How do you cover a protein surface where oily side chains sit among charges of both signs? Burying the oily groups is favorable, but burying a charge without a partner is costly. That is the problem posed by this SnoaL-like domain-containing protein from Chloroflexota, at a site built from strands and their neighboring loops.

The target sequence is: MTVVFSGENPGLVLFKPGTDEVVAAASYWRCVYSEHGEGNALIIWTDKDTSGLGGDAPHAIYTDNPGVARLVTDRFTQHFDRFQNRGFGGMETRHARFFQDSDSRWYHRVVCNTGYTVIELTWWDVLDYQMVKREDWQLGDSTFDLATVICPCASAAITVANEPVAGEAHASTDGDKPSSSAFLAFSETWVDRG

The starting design, a 79-residue minibinder, is: GEKEEIEELFKEMLEFFKEMFKSNPDFKKYPGFDLDEFLKELEDEFVKMFDEYAGDDDDEIAVFYLFQENLLRFFLFLF

Predicted structure:
Amino acid sequence: MTVVFSGENPGLVLFKPGTDEVVAAASYWRCVYSEHGEGNALIIWTDKDTSGLGGDAPHAIYTDNPGVARLVTDRFTQHFDRFQNRGFGGMETRHARFFQDSDSRWYHRVVCNTGYTVIELTWWDVLDYQMVKREDWQLGDSTFDLATVICPCASAAITVANEPVAGEAHASTDGDKPSSSAFLAFSETWVDRG
Amino acid sequence: GEKEEIEELFKEMLEFFKEMFKSNPDFKKYPGFDLDEFLKELEDEFVKMFDEYAGDDDDEIAVFYLFQENLLRFFLFLF
């Protein structure tokens, strides 16, 4: 058994208001440990017809460490429901710089500077703090153990060059616990069961 | 032994964070959130991950620092 990733994986999916139509999906990874070292990756898809951005709508993998980005894309994110069939597995990475900006009472923000544009992801209105575990989880060709601290958020937004991506997060419940299409994920650890 | 010393240090860190958590008047909760239960789950996951990793001598201290660093970022987010 081998730890293959440790770090953070905030994510969000934005929906057209009043519908289940996905306008955008983003998965941000902050890697603290992997065989490729440390680094950041943003896997993002925004709909060019409904996001309000048209041809500037991001559909890309941005990173400051291609090895980290390839790892999280190929073994994790491309297998997630909202990211399947969006071409990420064959997609080349693009270079970007990353900054995080948080005020614990108000928001958490990730800034992705591609050199040509700036993508900002913001989460706010934390609903809960949950220790989430999965054991023997079949994902792609691998079996993983996963442990993560999930903070579902009622609200999230994406901006691209200060233009807002249309849409909103969907908060809900899963059994008795708050759930959301927007969440922060801390101390996230992936173990390959082998 | 050294394994027991590392686990004891982690438990002391959790006690420190428990006191910081209780002293924060702005901490948001949902109904049914139990801080002691949450911290116990974190402790149990640390022990599990450490035991699974402790088969590689070079990684024992790294696992401890890695998990501690990630937890520090989470607690800094809360405060």

Every structure and binding verdict here comes from computation rather than measurement. Each trial modifies the best design so far, called the template. Replacements are always in the binder, and the residues they touch belong to the target.

Does K28I/F74I hold the target more firmly than the template does? Loop residue Lys28 only grazes the target, while Phe74, in helix 3, rests against Tyr129, Val149 and Phe186. No, less firmly, the prediction says. No reliable bound arrangement emerges. Losing the aromatic ring may matter, but the two replacements cannot be separated.

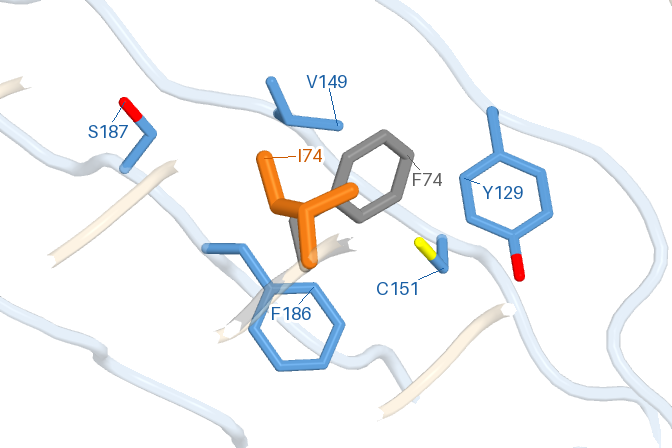
F74I near the target's Tyr129, Val149 and Phe186, with the old side chain gray, the new one orange and target residues blue. Each close-up shows one of several predicted models, with close polar atoms joined by dashes; a bond that most other predictions lack is treated as absent in the text.

Can we make Y30F/F74V/L76F without losing binding? Tyr30 lies in a loop against Asp128 and Pro178, Phe74 has the partners just described, and Leu76 brushes Ser104. Yes, predicted binding holds about steady, and the template stays. Phe30 shifts to Val126, Leu127 and Tyr129, while Val74 keeps only Phe186. A ring at 74 thus seems dispensable in this combination, perhaps because gains elsewhere compensate.

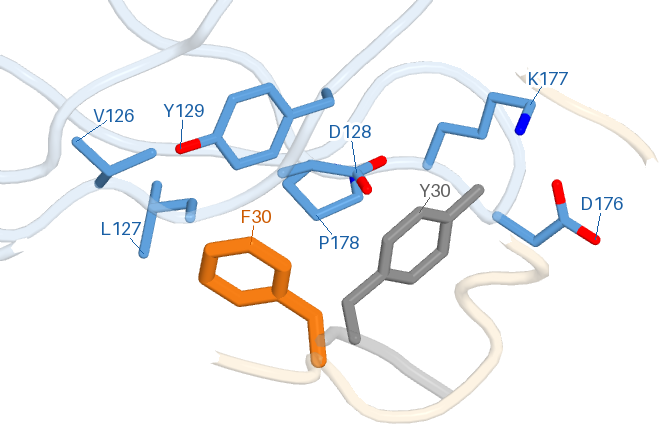
Y30F beside the target's Val126 to Tyr129 stretch and Pro178.

What happens to predicted affinity with K48E/R73K/F77A? Lys48, in helix 2, forms a salt bridge with Glu135. In helix 3, Arg73 pairs with Glu8 and hydrogen-bonds to Gln100, and Phe77 covers Val126, Leu184 and Phe186. Predicted affinity falls, and the model cannot place the binder with confidence. Reversing a charge and stripping away a ring are both plausible causes.

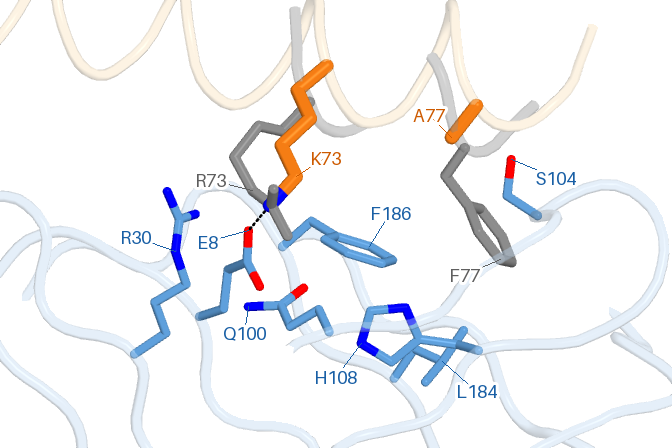
R73K and F77A with the target's Glu8, Gln100, Leu184 and Phe186.

Does K48R/R73H tighten the grip? Lys48 pairs with Glu135, and Arg73 pairs with Glu8 but also sits near the positive Arg30. No, the modelled grip is about as firm, so the template stands. Arg48 reaches both Glu135 and Asp145, and His73 hydrogen-bonds to Glu8. Histidine may trade the salt bridge for relief from repulsion.

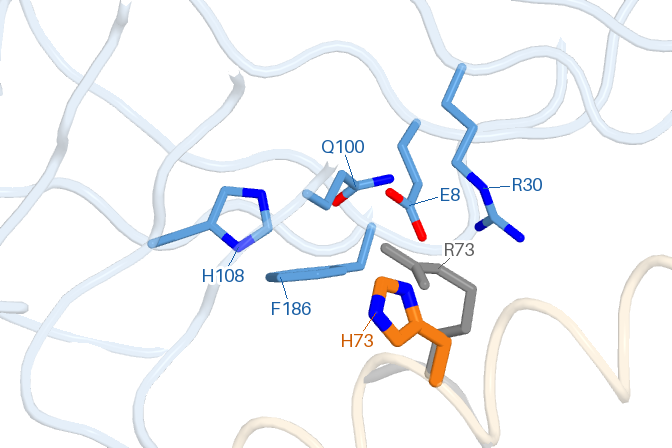
R73H near the target's Glu8, Arg30 and Gln100.

Is binding safe with R73S/F77M? These positions supply the Glu8 salt bridge and the cover over Val126, Leu184 and Phe186. No, binding is predicted to drop, with no dependable docking. Serine is probably too short to reach Glu8, and methionine lacks a flat face, though either could be responsible.

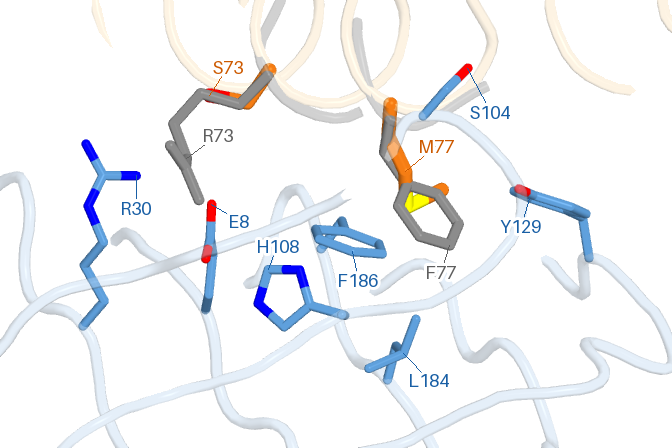
R73S and F77M among the target's Glu8, Arg30, Leu184 and Phe186.

How does predicted affinity respond to Y30E/F38M/L76V? Tyr30 touches Asp128 and Pro178, Phe38 in helix 2 meets Tyr129, Met131 and Val149, and Leu76 hardly reaches the target. It falls, and the binder finds no convincing placement. An acid near Asp128 could be repelled, and losing the ring at 38 could loosen the hydrophobic contact.

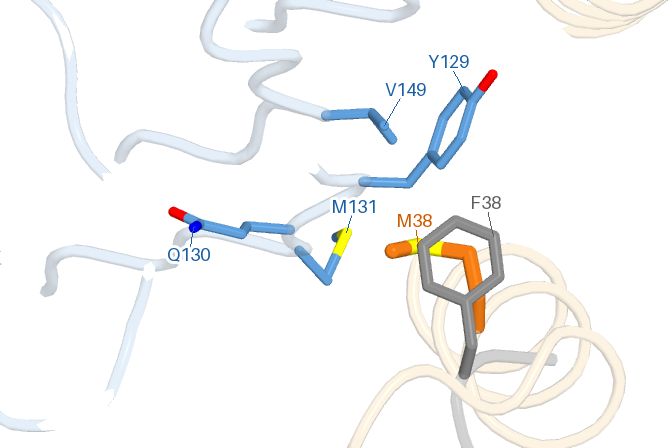
F38M with the target's Tyr129, Met131 and Val149.

Does Y30L alone leave the target more firmly bound? The tyrosine, again, leans on Asp128 and Pro178. Yes, more firmly in the model, and this becomes the template. Leu30 lies along Leu127, Asp128 and Tyr129. A compact nonpolar side chain seems to suit this loop, which phenylalanine also approached.

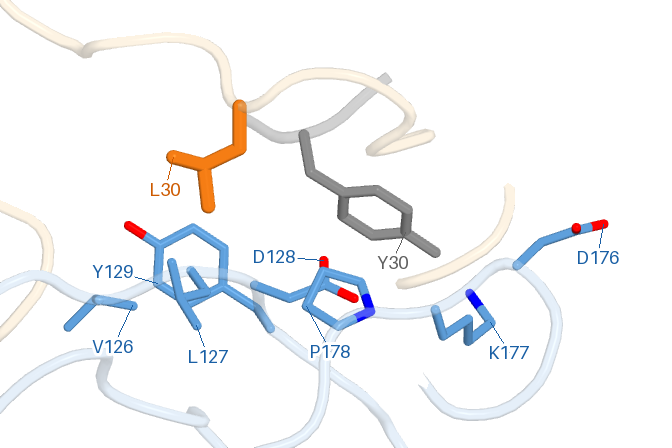
Y30L with the target's Leu127, Asp128, Tyr129 and Pro178.

Can we add K48R without giving up binding? The lysine's partner is Glu135. Yes, binding is expected to stay about level, and the template is unchanged. Arg48 keeps that salt bridge but comes close to the positive Lys133, so it appears to offer little over lysine.

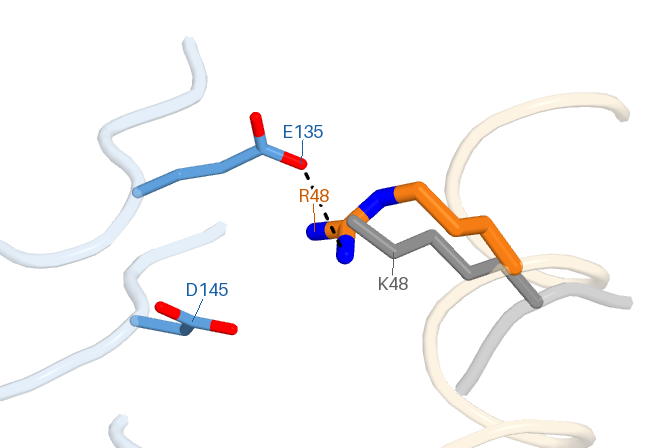
K48R near the target's Glu135 and Asp145.

Where does F33L/F79Y take predicted affinity? Phe33, in a loop, lies on Tyr129, and the terminal Phe79 hydrogen-bonds to Ser104 through backbone. It falls sharply, leaving no trustworthy model of the complex. Tyrosine could still make a backbone bond, so suspicion leans toward the lost ring at 33, though neither replacement is tested alone.

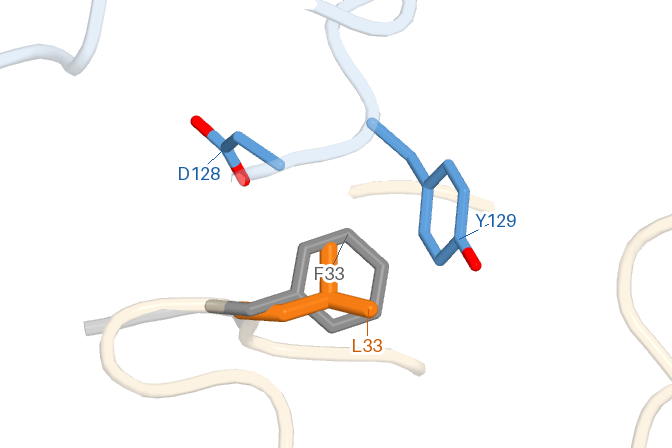
F33L beside the target's Asp128 and Tyr129.

Does L42Y/E45T/E52K strengthen the hold? All lie in helix 2: Leu42 touches Met131, Glu45 touches Met131, Lys133 and Ala147, and Glu52 sits near the similarly charged Asp145. Yes, the predicted hold is firmer, and all three enter the template. Tyr42 extends to Val149 and hydrogen-bonds to Ser187, Thr45 stays on Met131 and Lys133, and Lys52 forms a salt bridge with Asp145. Fuller packing and a repulsion turned into attraction may both contribute.

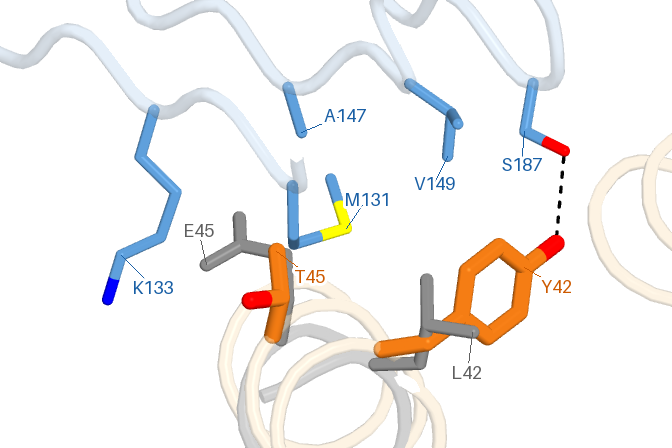
L42Y and E45T with the target's Met131, Lys133, Val149 and Ser187.

Can F27P/M49F go in at no cost to binding? Loop residue Phe27 contacts Tyr129, and Met49 in helix 2 contacts Ala147, Thr189 and Val191. No, computed binding drops. Phe49 adds Asp145 and Leu146 to its neighbors, while Pro27 touches Arg105 instead of Tyr129. The wider contact at 49 may not repay the changes in the loop.

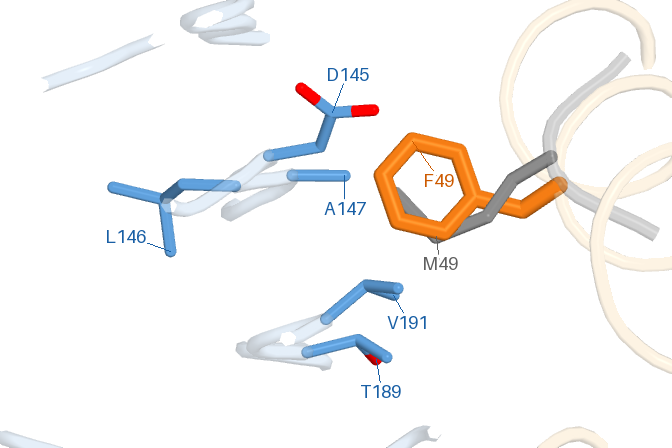
M49F against the target's Asp145, Ala147, Thr189 and Val191.

What does N70R do to predicted affinity? Asn70, in helix 3, hydrogen-bonds to Ser6 and, through backbone, to Ser187. Predicted affinity falls. Arg70 gains a salt bridge with Glu8 but gives up those hydrogen bonds and approaches the target's Arg30. The binder's Phe46 also leaves Met131 and Ala147, suggesting that this template accommodates the long side chain at a price.

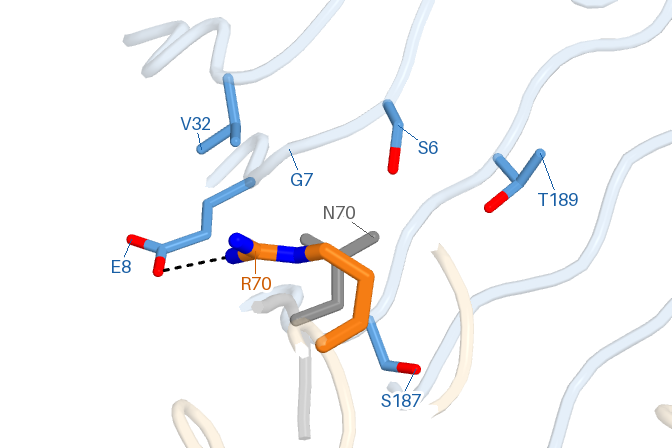
N70R among the target's Ser6, Glu8, Val32 and Ser187.

Is the target held more firmly with F27Y/E41Y? Phe27 rests on Tyr129, and Glu41 in helix 2 on Met131. No, far less firmly, by prediction. Tyr41 adds Lys133 and a hydrogen bond to the Thr148 backbone, but Tyr27 has no lasting contact. The binder's Phe38 also loses Tyr129 and its Tyr42 loses Met131, so existing packing seems to be disturbed.

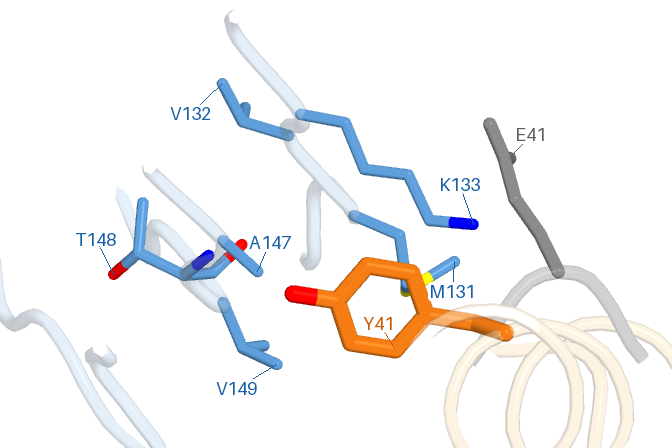
E41Y near the target's Met131, Lys133 and Thr148.

Can we make K29P/N70R and keep binding? Loop residue Lys29 only skims Arg105, and Asn70 bonds to Ser6 and Ser187. Yes, predicted binding improves greatly, and the pair joins the template. Arg70 again pairs with Glu8, but now also hydrogen-bonds to the backbone of Gly7 and Phe186. Pro29 scarcely touches the target, yet the binder's Leu30 gains a backbone hydrogen bond to Tyr129. Since N70R alone did worse, proline probably helps by shaping the loop so that both regions settle well.

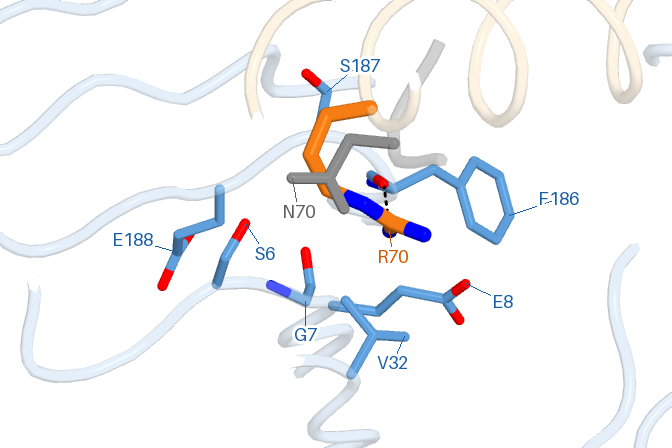
N70R with the target's Gly7, Glu8, Val32 and Phe186.

How does predicted affinity change with R70S? Arg70 has its Glu8 salt bridge and backbone bonds, and lies against Val32. It falls steeply. Ser70 reaches only Ser187, and the binder's Leu66 slips off Val3 and Tyr33. With Pro29 present, arginine's reach and hydrogen bonding appear to count for a great deal.

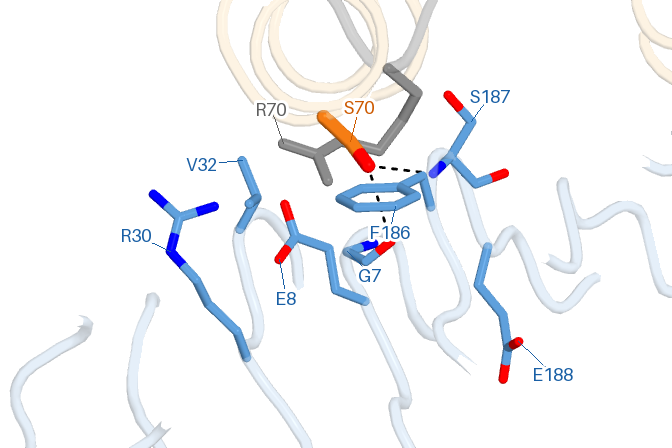
R70S with the target's Gly7, Glu8, Phe186 and Ser187.

Does K28R/F33E/F77N make for a firmer complex? Lys28 grazes Arg105, Phe33 rests on Tyr129, and Phe77 nestles among Ser102, Ser104, Arg105, Val126, Leu184 and Phe186. No, the modelled binding is much weaker. Arg28 touches Trp106, Glu33 pairs with Arg105, and Asn77 hydrogen-bonds to Ser102. These polar links probably cannot make up for the lost hydrophobic burial.

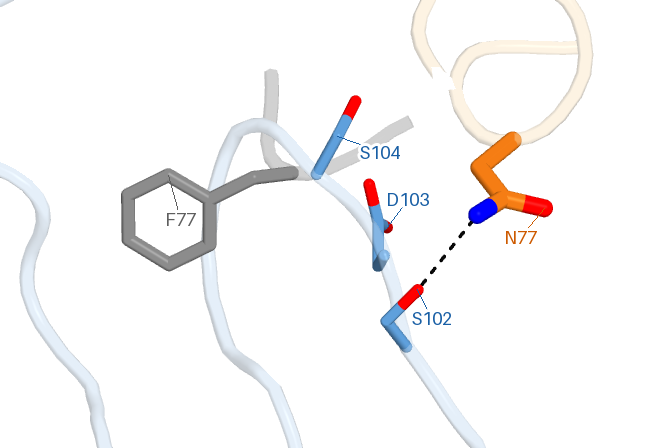
F77N near the target's Ser102, Asp103 and Ser104, with the old binder laid onto the new pose.

Will binding withstand E41D/M49R? Glu41 touches Met131, and Met49 now lies across Asp145, Leu146, Ala147 and Val191. No, predicted binding drops a long way. Asp41 pairs with Lys133 and Arg49 with Glu135, but the packing at 49 is gone. The likely lesson is that new salt bridges need not repay an abandoned nonpolar patch.

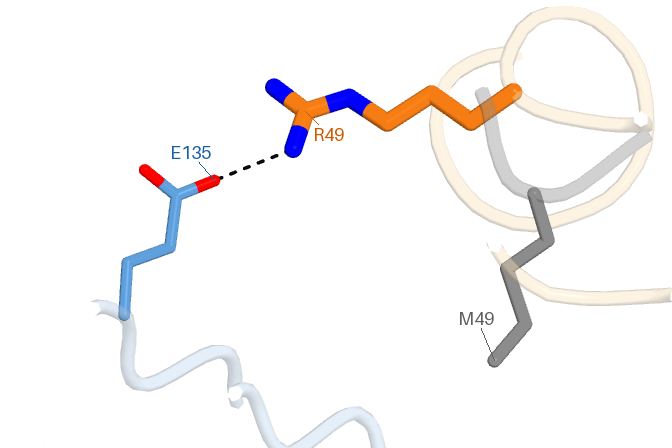
M49R and the target's Glu135, with the old binder laid onto the new pose.

What is the effect of G1S/T45E/R70N on predicted affinity? Gly1 has no stable contact, Thr45 touches Lys133, and Arg70 links Gly7, Glu8 and Phe186. It falls heavily. Ser1 stays clear of the target, Glu45 pairs with Lys133, and Asn70 returns to Ser6 and Ser187. Given the serine result, losing arginine is the likeliest cause, although it is not isolated here.

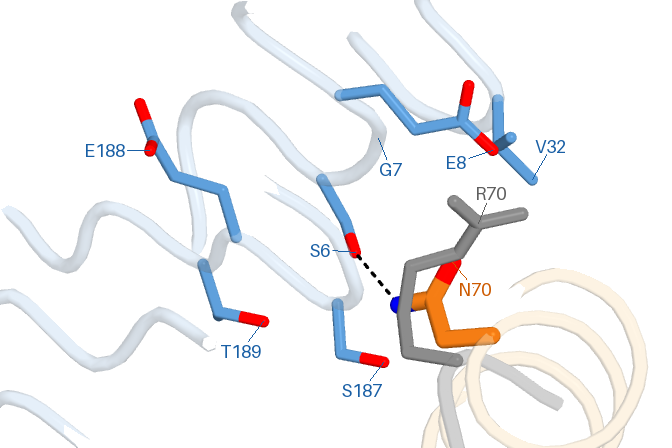
R70N among the target's Ser6, Gly7, Glu8 and Ser187.

The best design overall carries K29P/Y30L/L42Y/E45T/E52K/N70R. It is predicted to bind far better than the start, with a confidently modelled interface.

Its sequence is: GEKEEIEELFKEMLEFFKEMFKSNPDFKPLPGFDLDEFLKEYEDTFVKMFDKYAGDDDDEIAVFYLFQERLLRFFLFLF

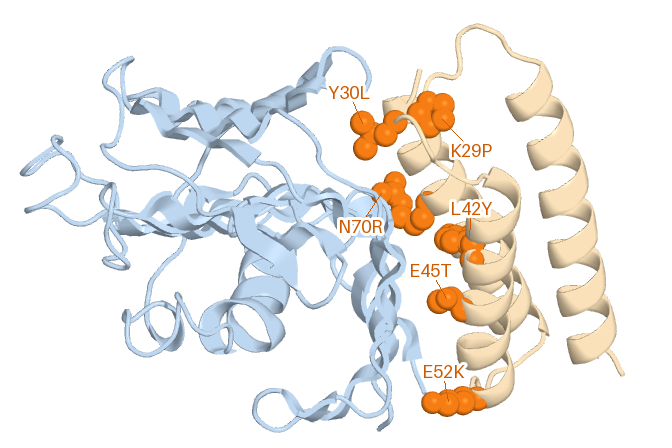
The final complex, with the target pale blue, the binder pale orange and side chains that differ from the start as orange spheres.

So what does this target want? The predictions favor broad hydrophobic cover. In the binder's loop, that means leucine at 30 and phenylalanine at 33 against the target's Tyr129. In helix 2, Phe38 and Tyr42 cover Met131, and Met49 covers Ala147 and Val191. In helix 3, Phe74 meets Tyr129, Val149 and Cys151, though valine was tolerated there in one combination, and Phe77 fills the patch around Val126, Leu184 and Phe186. Every trial replacing the binder's Phe33, Phe38 or Phe77 fared worse, always alongside other changes.

Around that cover, the predictions favor well-placed polar groups: lysine at 52 facing Asp145 and Glu135, introduced together with Tyr42 and Thr45; arginine, or possibly histidine, at 73 facing Glu8; and arginine at 70 reaching Glu8 and nearby backbone, provided proline occupies 29. They argue against shortening that arginine, and against trading hydrophobic packing at 33, 49 or 77 for a salt bridge or hydrogen bond.